# A nanobody against an orphan protein from Paraglaciecola

The starting design is a 112-residue nanobody (VHH), modelled against a mostly helical site on an orphan protein from Paraglaciecola. The target sequence may be one domain of that protein. Every structure and outcome described here is a computational prediction, with nothing measured.

Target: MKLIVGIIAGLVVFNSAANQSTNSAGSLNSTELVKIKKHYEQCVFEKGKLILKKSNLRDAMDFAPLACKKDLLQAKKYFLDRSMKIEVIEQLVDSIEEGIKIDLANELIKTF

Starting design: EVQLVESGGGLVQAGGSLRLSCVASGISVNLGAMAWYRQPPGNERDWVATIYKEDTFYADSVKGRFTVSRDNAKNTLYLQMNSLEPEDTATYYCWDYYRIIWGQGTLVTVSS

In silico complex, binder last:
């Protein structure tokens, strides 16, 4: 049936064949995830640059991600809203935080 | 530029095996969480498997039959698919959670 296939926004998944909407019902809508990631990245880079200017690289690396934890939790909320398994969500959130730390380090090194 | 390219799809009889490859460029496959998703004909994309560090996670429908892995030297993510069933027929996509990118997909057709 054409109209009932998992495209109904936010609707509980139908079954294994009609498919669990946990990952299919826009769960990986690139536009929404990109916006969330951009907010997190902008916050971390802005805080990191500020801390580096007023203190040192170690403090910037340690505290910029912490200062932006609210934005990271928006990514967690995004995954939770799509009913992903909690143990997978925890790994994904950790992965995002580790990725941003790598990108922050690369961004700050440009100033040397 | 970050890019993911899947390959290894094809026609296989039920009970058979295939190994899919996802070659990454511009990003290391071992830095963040990566996943396989699949899109059955006429349906939404469904989560199949996720890998992050040494942890792997699987959808219930593929546990015990599919194995996700990576080869850091070749910068390649793999999906080993055993005991294939007609319900596994889909286009399979590689996904990077941090960069928020998809591959182009590779078609797997399992005939009964």

Residues are numbered sequentially along each chain, not by an antibody scheme. The binder's CDR2 lies along the target helix bearing E87, V88, Q91, D94 and S95, and CDR1 also meets target S95. CDR3 spans target L92 to D103 and a second helix bearing L33, V34 and K37. The framework reaches target L28 and K85.

Mutations are always in the binder. Each variant is made from, and compared with, the reference: the best design so far, initially the starting one.

## The two flanks of the site

Problem: Binder T50 grazes target V88 and L92, while binder R99 forms a salt bridge with target D103, close to the like-charged target K37. What does T50K/R99E do?

Solution: The predicted effect is strongly negative, and the complex cannot be modelled reliably. Lysine may bury a charge against hydrophobic residues, and glutamate may repel target D103. Either could be responsible.

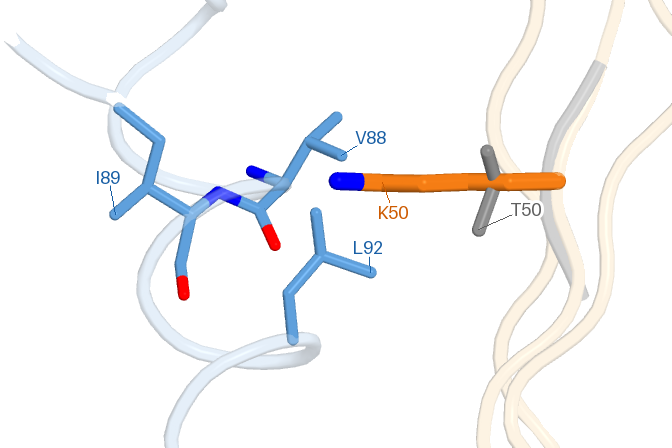
T50K laid onto the reference pose near target V88, I89 and L92, with the old side chain gray, the new one orange and target residues blue. Dashes in these pictures mark polar contacts in a single prediction; the description keeps to bonds found in a majority of the models.

Problem: Binder F57 rests against target E87, V88 and Q91, and binder I100 against target S30, L33, V34 and K37. How does F57L/I100M compare?

Solution: It scores about level with the reference and is not kept. L57 holds the same partners, M100 holds all but target S30, and a few contacts change elsewhere. Both positions seem to tolerate another hydrophobic side chain.

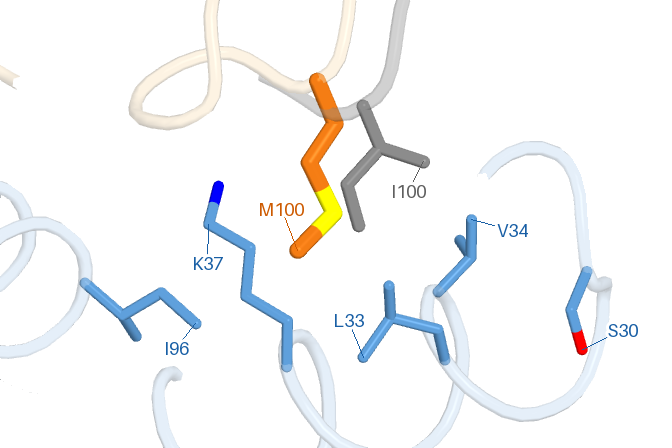
I100M beside target S30, L33, V34 and K37.

## CDR3 and neighbouring positions

Problem: Binder Y97 sits against target F79 and L92. What follows when Y97F removes its hydroxyl?

Solution: The variant scores below the reference, with an uncertain placement. Y97 has no evident hydrogen bond to the target, so the contacts do not explain the loss.

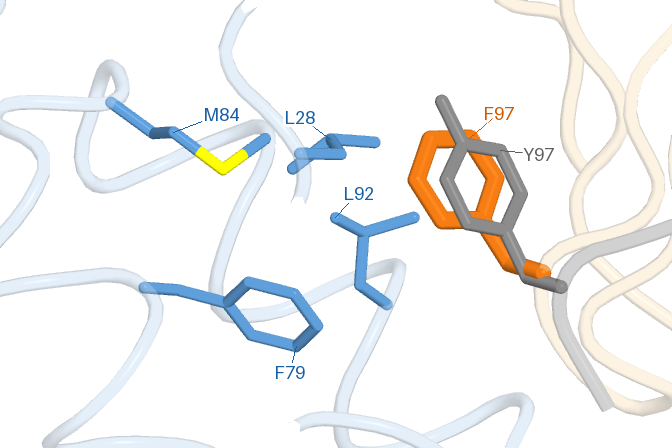
Y97F near target L28, F79, M84 and L92.

Problem: Binder D55 hydrogen-bonds to target Q91, and binder Y97 touches target F79 and L92. What is the effect of D55G/Y97F?

Solution: The predicted effect is negative, and no dependable pose emerges. Glycine cannot make the side-chain bond, but Y97F loses ground alone, so the share of D55G is unclear.

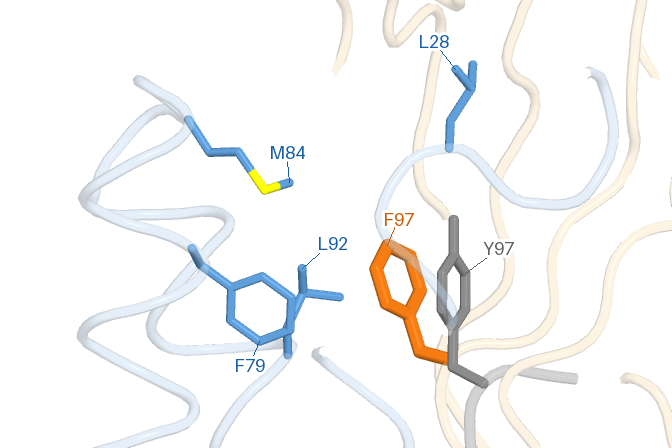
Y97F, from D55G/Y97F, near target F79 and L92.

Problem: Binder L31 brushes target I102. Binder Y98 nestles among target K37, I96, G99, I100 and D103, hydrogen-bonding to D103. How does L31V/Y98E fare?

Solution: It falls far below the reference, without a settled binding mode. Glutamate would replace a broad ring with a negative charge near target D103, a plausible cause, though L31V may contribute.

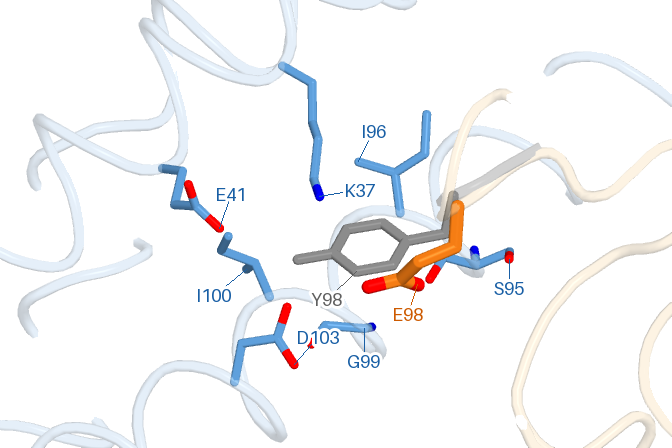
Y98E laid onto the reference pose among target K37, I96, G99, I100 and D103.

Problem: Binder W95 covers target L28 and L33, next to where binder I100 meets target S30, L33, V34 and K37. What happens with W95A/I100M?

Solution: The predicted effect is strongly negative, leaving the pose in doubt. M100 was tolerated alongside L57, so suspicion falls on losing the large tryptophan surface, although W95A is not tested alone.

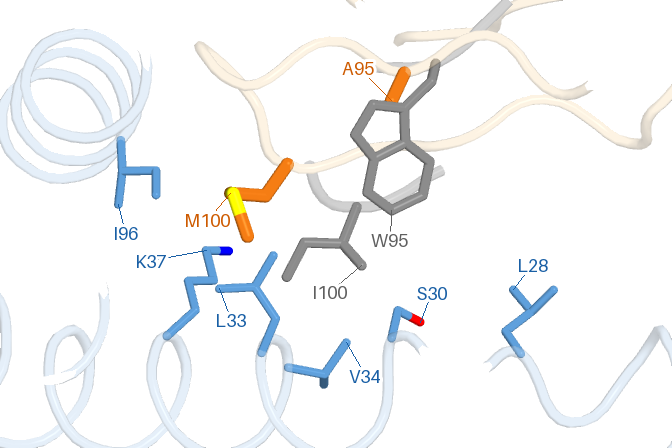
W95A and I100M near target L28, S30, L33, V34 and K37.

Problem: Binder Y98 lays its ring by target I96, G99 and I100 and hydrogen-bonds to target D103. How does Y98F score?

Solution: Far below the reference, with no trustworthy placement. Only the hydroxyl is removed, which suggests that the bond to target D103 is important and the ring alone is insufficient.

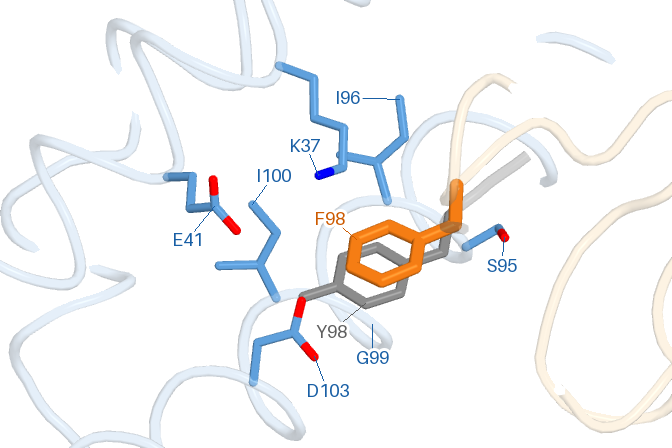
Y98F among target K37, I96, G99, I100 and D103.

## CDR2 and the middle of the interface

Problem: Binder Y52 lies across target Q91, D94 and S95 and hydrogen-bonds to D94. What does Y52F do?

Solution: Its predicted effect is strongly negative, and the binder's position becomes uncertain. As at binder position 98, a tyrosine hydroxyl probably anchors the loop to a target aspartate.

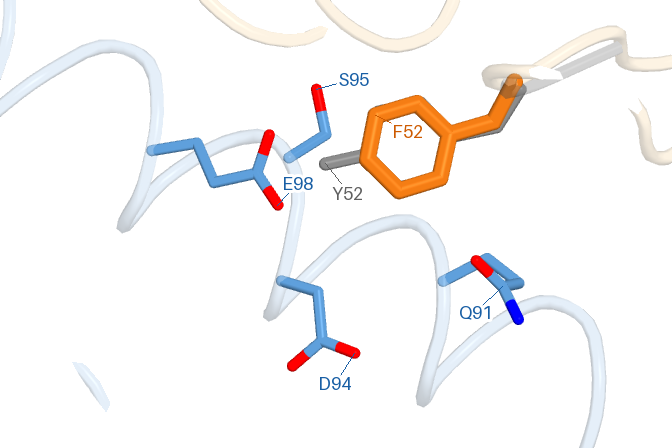
Y52F beside target Q91, D94, S95 and E98.

Problem: Y52K puts a positive charge where the binder's tyrosine meets target Q91, S95 and the acidic D94. Where does it land?

Solution: It lands far below the reference and yields no reliable complex. A flexible lysine apparently cannot replace a flat ring holding a hydrogen-bond donor in place.

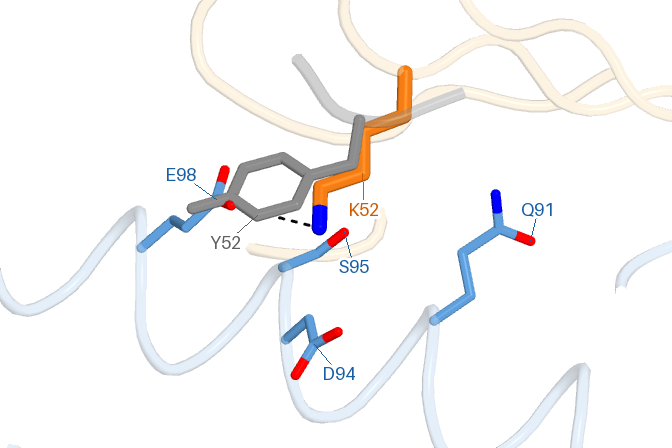
Y52K beside target Q91, D94, S95 and E98.

Problem: Y97M replaces the binder ring touching target F79 and L92 with a flexible hydrophobic chain. What is the result?

Solution: A large negative predicted effect, again with an unresolved pose. The loss exceeds that of Y97F, suggesting that aromatic shape matters here beyond simple hydrophobicity.

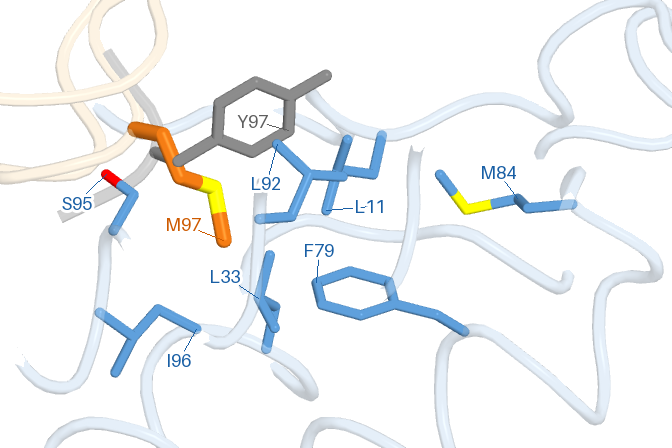
Y97M near target L33, F79, M84, L92 and I96.

Problem: Binder G32 makes only slight contact with target S95, while binder Y98 sits by target I96 and G99 and bonds to target D103. How does G32T/Y98E compare?

Solution: The variant scores far below the reference and cannot be placed with confidence. Both variants containing Y98E fare poorly, consistent with a need for tyrosine, so little is learned about G32T.

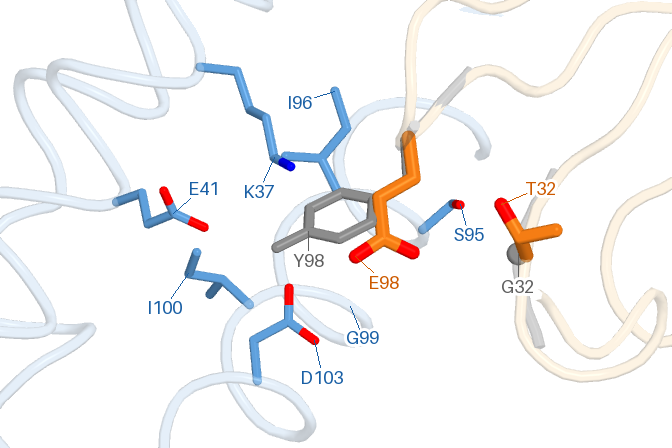
G32T and Y98E laid onto the reference pose near target K37, S95, I96, G99 and D103.

Problem: Y52R brings arginine to the binder position that contacts target Q91, D94 and S95. What is the predicted effect?

Solution: It is negative, though less so than for Y52F or Y52K, and the pose is unreliable. Arginine's flat, hydrogen-bonding end may imitate part of what tyrosine does.

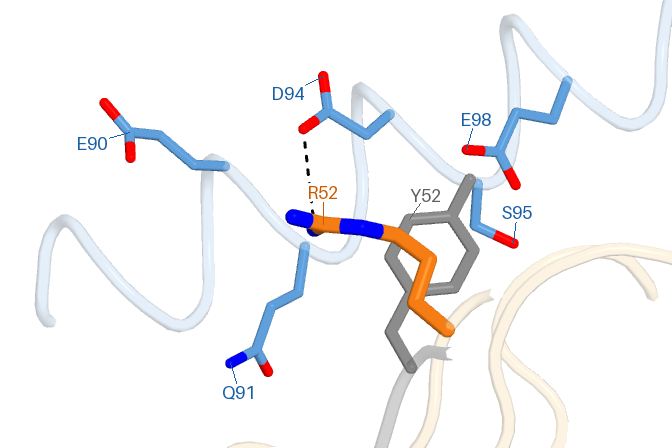
Y52R near target Q91, D94, S95 and E98.

Problem: Binder D55 hydrogen-bonds to target Q91. What happens when D55N keeps the shape and removes the charge?

Solution: The variant scores above the reference and takes its place. N55 retains the bond to target Q91, while binder W95 loses contact with target L33. The contacts show no obvious gain, but a neutral amide may sit more easily on a helix carrying the acidic target E87 and D94.

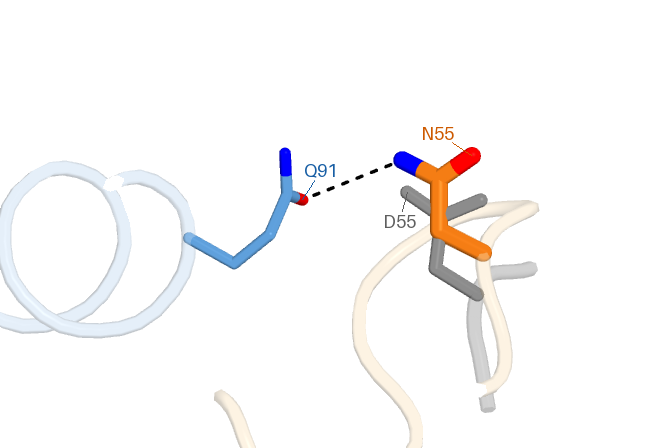
D55N beside target Q91.

## CDR1 and the loops around it

Problem: The reference now carries D55N. Binder A33 hydrogen-bonds through its backbone to target S95. What does A33K do?

Solution: The predicted effect is strongly negative, with no stable placement. A backbone bond implies a close approach, probably leaving too little room for lysine.

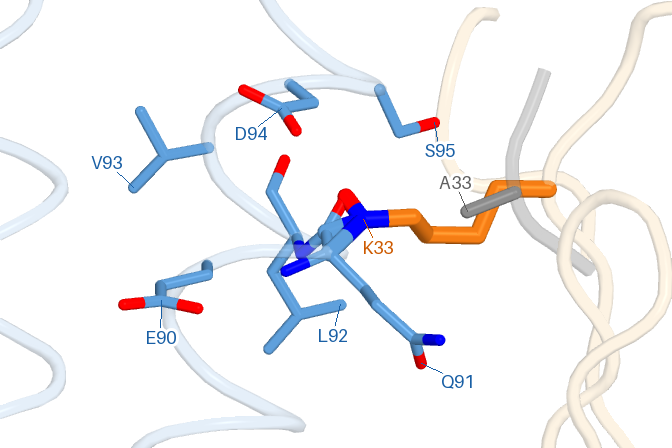
A33K near target Q91, L92, D94 and S95.

Problem: Binder E54 has no consistent target contact, and binder Y97 now touches only target L92. How does E54D/Y97F fare?

Solution: It scores below the reference. D54 makes no lasting contact either, and F97 still meets target L92. The result echoes the earlier Y97F variants, but the contacts offer no explanation.

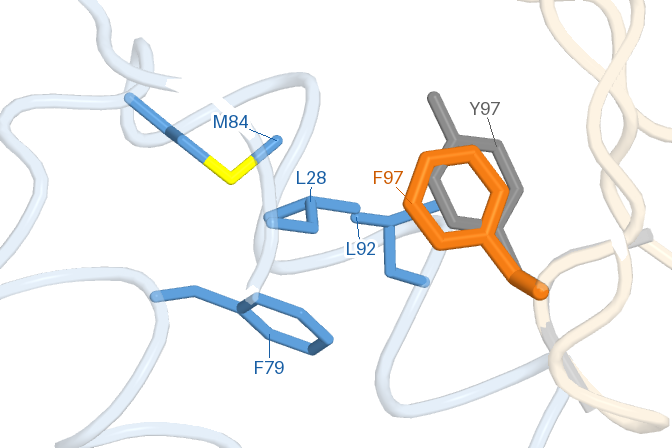
Y97F, from E54D/Y97F, near target L28, F79, M84 and L92.

Problem: Binder G32 just reaches target S95, and binder Y97 leans on target L92. What is the effect of G32F/Y97F?

Solution: The predicted effect is strongly positive, and both mutations join D55N in the new reference. F32 lies against target G99 and I102, and F97 keeps target L92. Binder W95 regains target L33, and binder W102 gains a hydrogen bond to target S30.

Glycine leaves an open patch on a helix, and a ring can plausibly cover target G99 while meeting the hydrophobic I102. Y97F has previously appeared only in losing variants, but G32F is never tested alone, so the gain belongs to the pair.

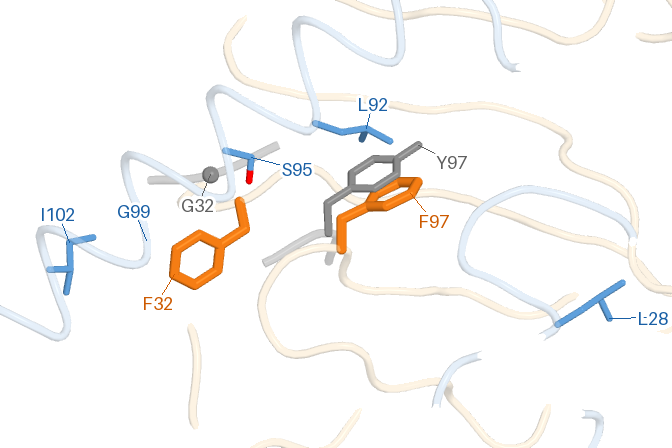
G32F and Y97F with target L92, S95, G99 and I102.

Problem: Binder A33 makes its backbone bond to target S95, and binder F97 contacts target L92. Where does A33H/F97I land?

Solution: Far below the reference, with an ill-defined pose. Histidine may crowd the helix, as suspected for lysine, and isoleucine removes the ring, as methionine did. The two effects cannot be separated.

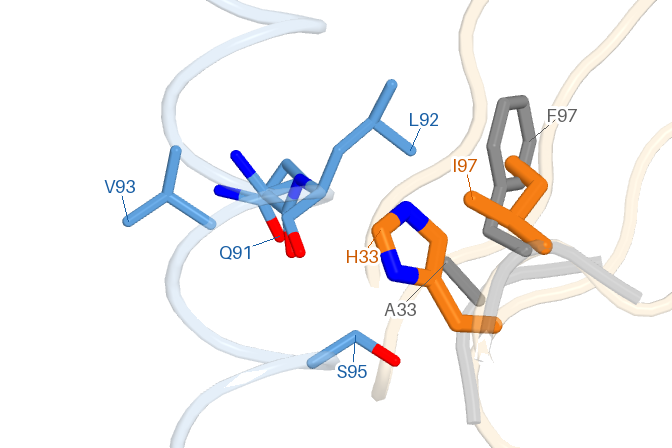
A33H and F97I laid onto the reference pose near target Q91, L92 and S95.

Problem: Binder Y52 contacts target Q91, D94 and S95, bonding to D94, and binder R99 pairs with target D103 near target K37. What does Y52R/R99T do?

Solution: The predicted effect is strongly negative. R52 forms salt bridges with target D94 and E98, but T99 loses target D103 and only skims target K37. The pose shifts: binder K53 swaps target D94 for E98, binder L31 replaces F32 against target I102, and binder N55 loses its bond to target Q91. The new salt bridges apparently do not repay these losses, and either mutation could contribute.

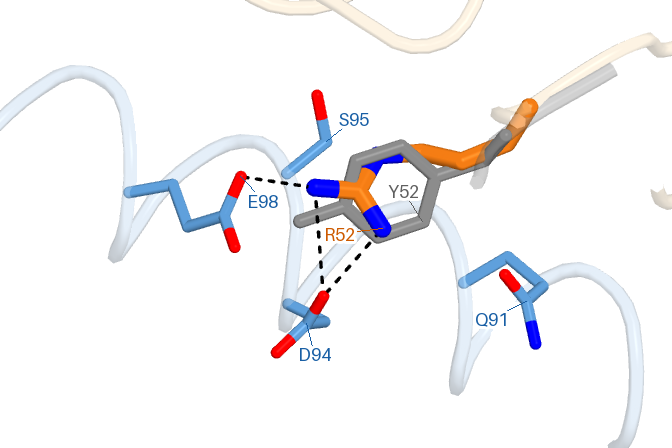
Y52R, from Y52R/R99T, with target Q91, D94, S95 and E98.

Problem: Binder F32 covers target G99 and I102, and binder F57 rests on target E87, V88 and Q91. How does F32M/F57Y compare?

Solution: It scores far below the reference. M32 touches target E98 and G99 but no longer I102, Y57 keeps the same partners, and binder F97 picks up target L28. Losing the ring against target I102 is a plausible cause, though the added hydroxyl at position 57 cannot be ruled out.

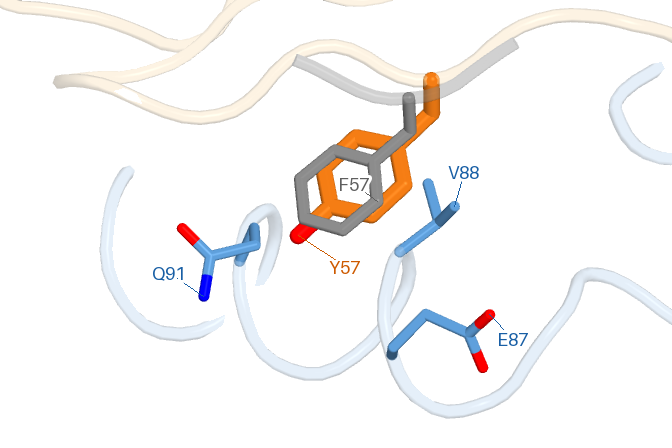
F57Y beside target E87, V88 and Q91.

## The interface as a whole

The best design carries G32F/D55N/Y97F. It scores far above the starting design, and its interface is predicted with moderate confidence.

Final design: EVQLVESGGGLVQAGGSLRLSCVASGISVNLFAMAWYRQPPGNERDWVATIYKENTFYADSVKGRFTVSRDNAKNTLYLQMNSLEPEDTATYYCWDFYRIIWGQGTLVTVSS

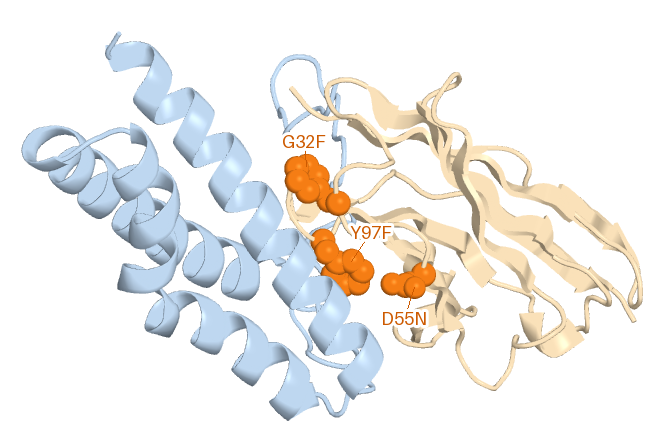
The final complex, with the target pale blue, the binder pale orange and side chains that differ from the start as orange spheres.

The predictions favor a binder with tyrosines at positions 52 and 98, each laying a ring against the target helix and hydrogen-bonding to an aspartate, target D94 and D103 respectively. Binder K53 and R99 form salt bridges with those same aspartates, though their contributions are not isolated. At binder position 55, neutral asparagine is preferred to aspartate for the bond to target Q91.

Hydrophobic contacts surround these polar anchors. The best combination has binder F32 over target G99 and I102, together with F97 against target L92; without F32, tyrosine does better at 97. A large residue at binder position 95 appears useful near target L33, while positions 57 and 100 accept leucine and methionine together.

The predictions argue against removing either anchoring hydroxyl, putting a charge in place of those tyrosines, giving up the ring at binder position 97, or enlarging binder A33 where the backbone meets target S95.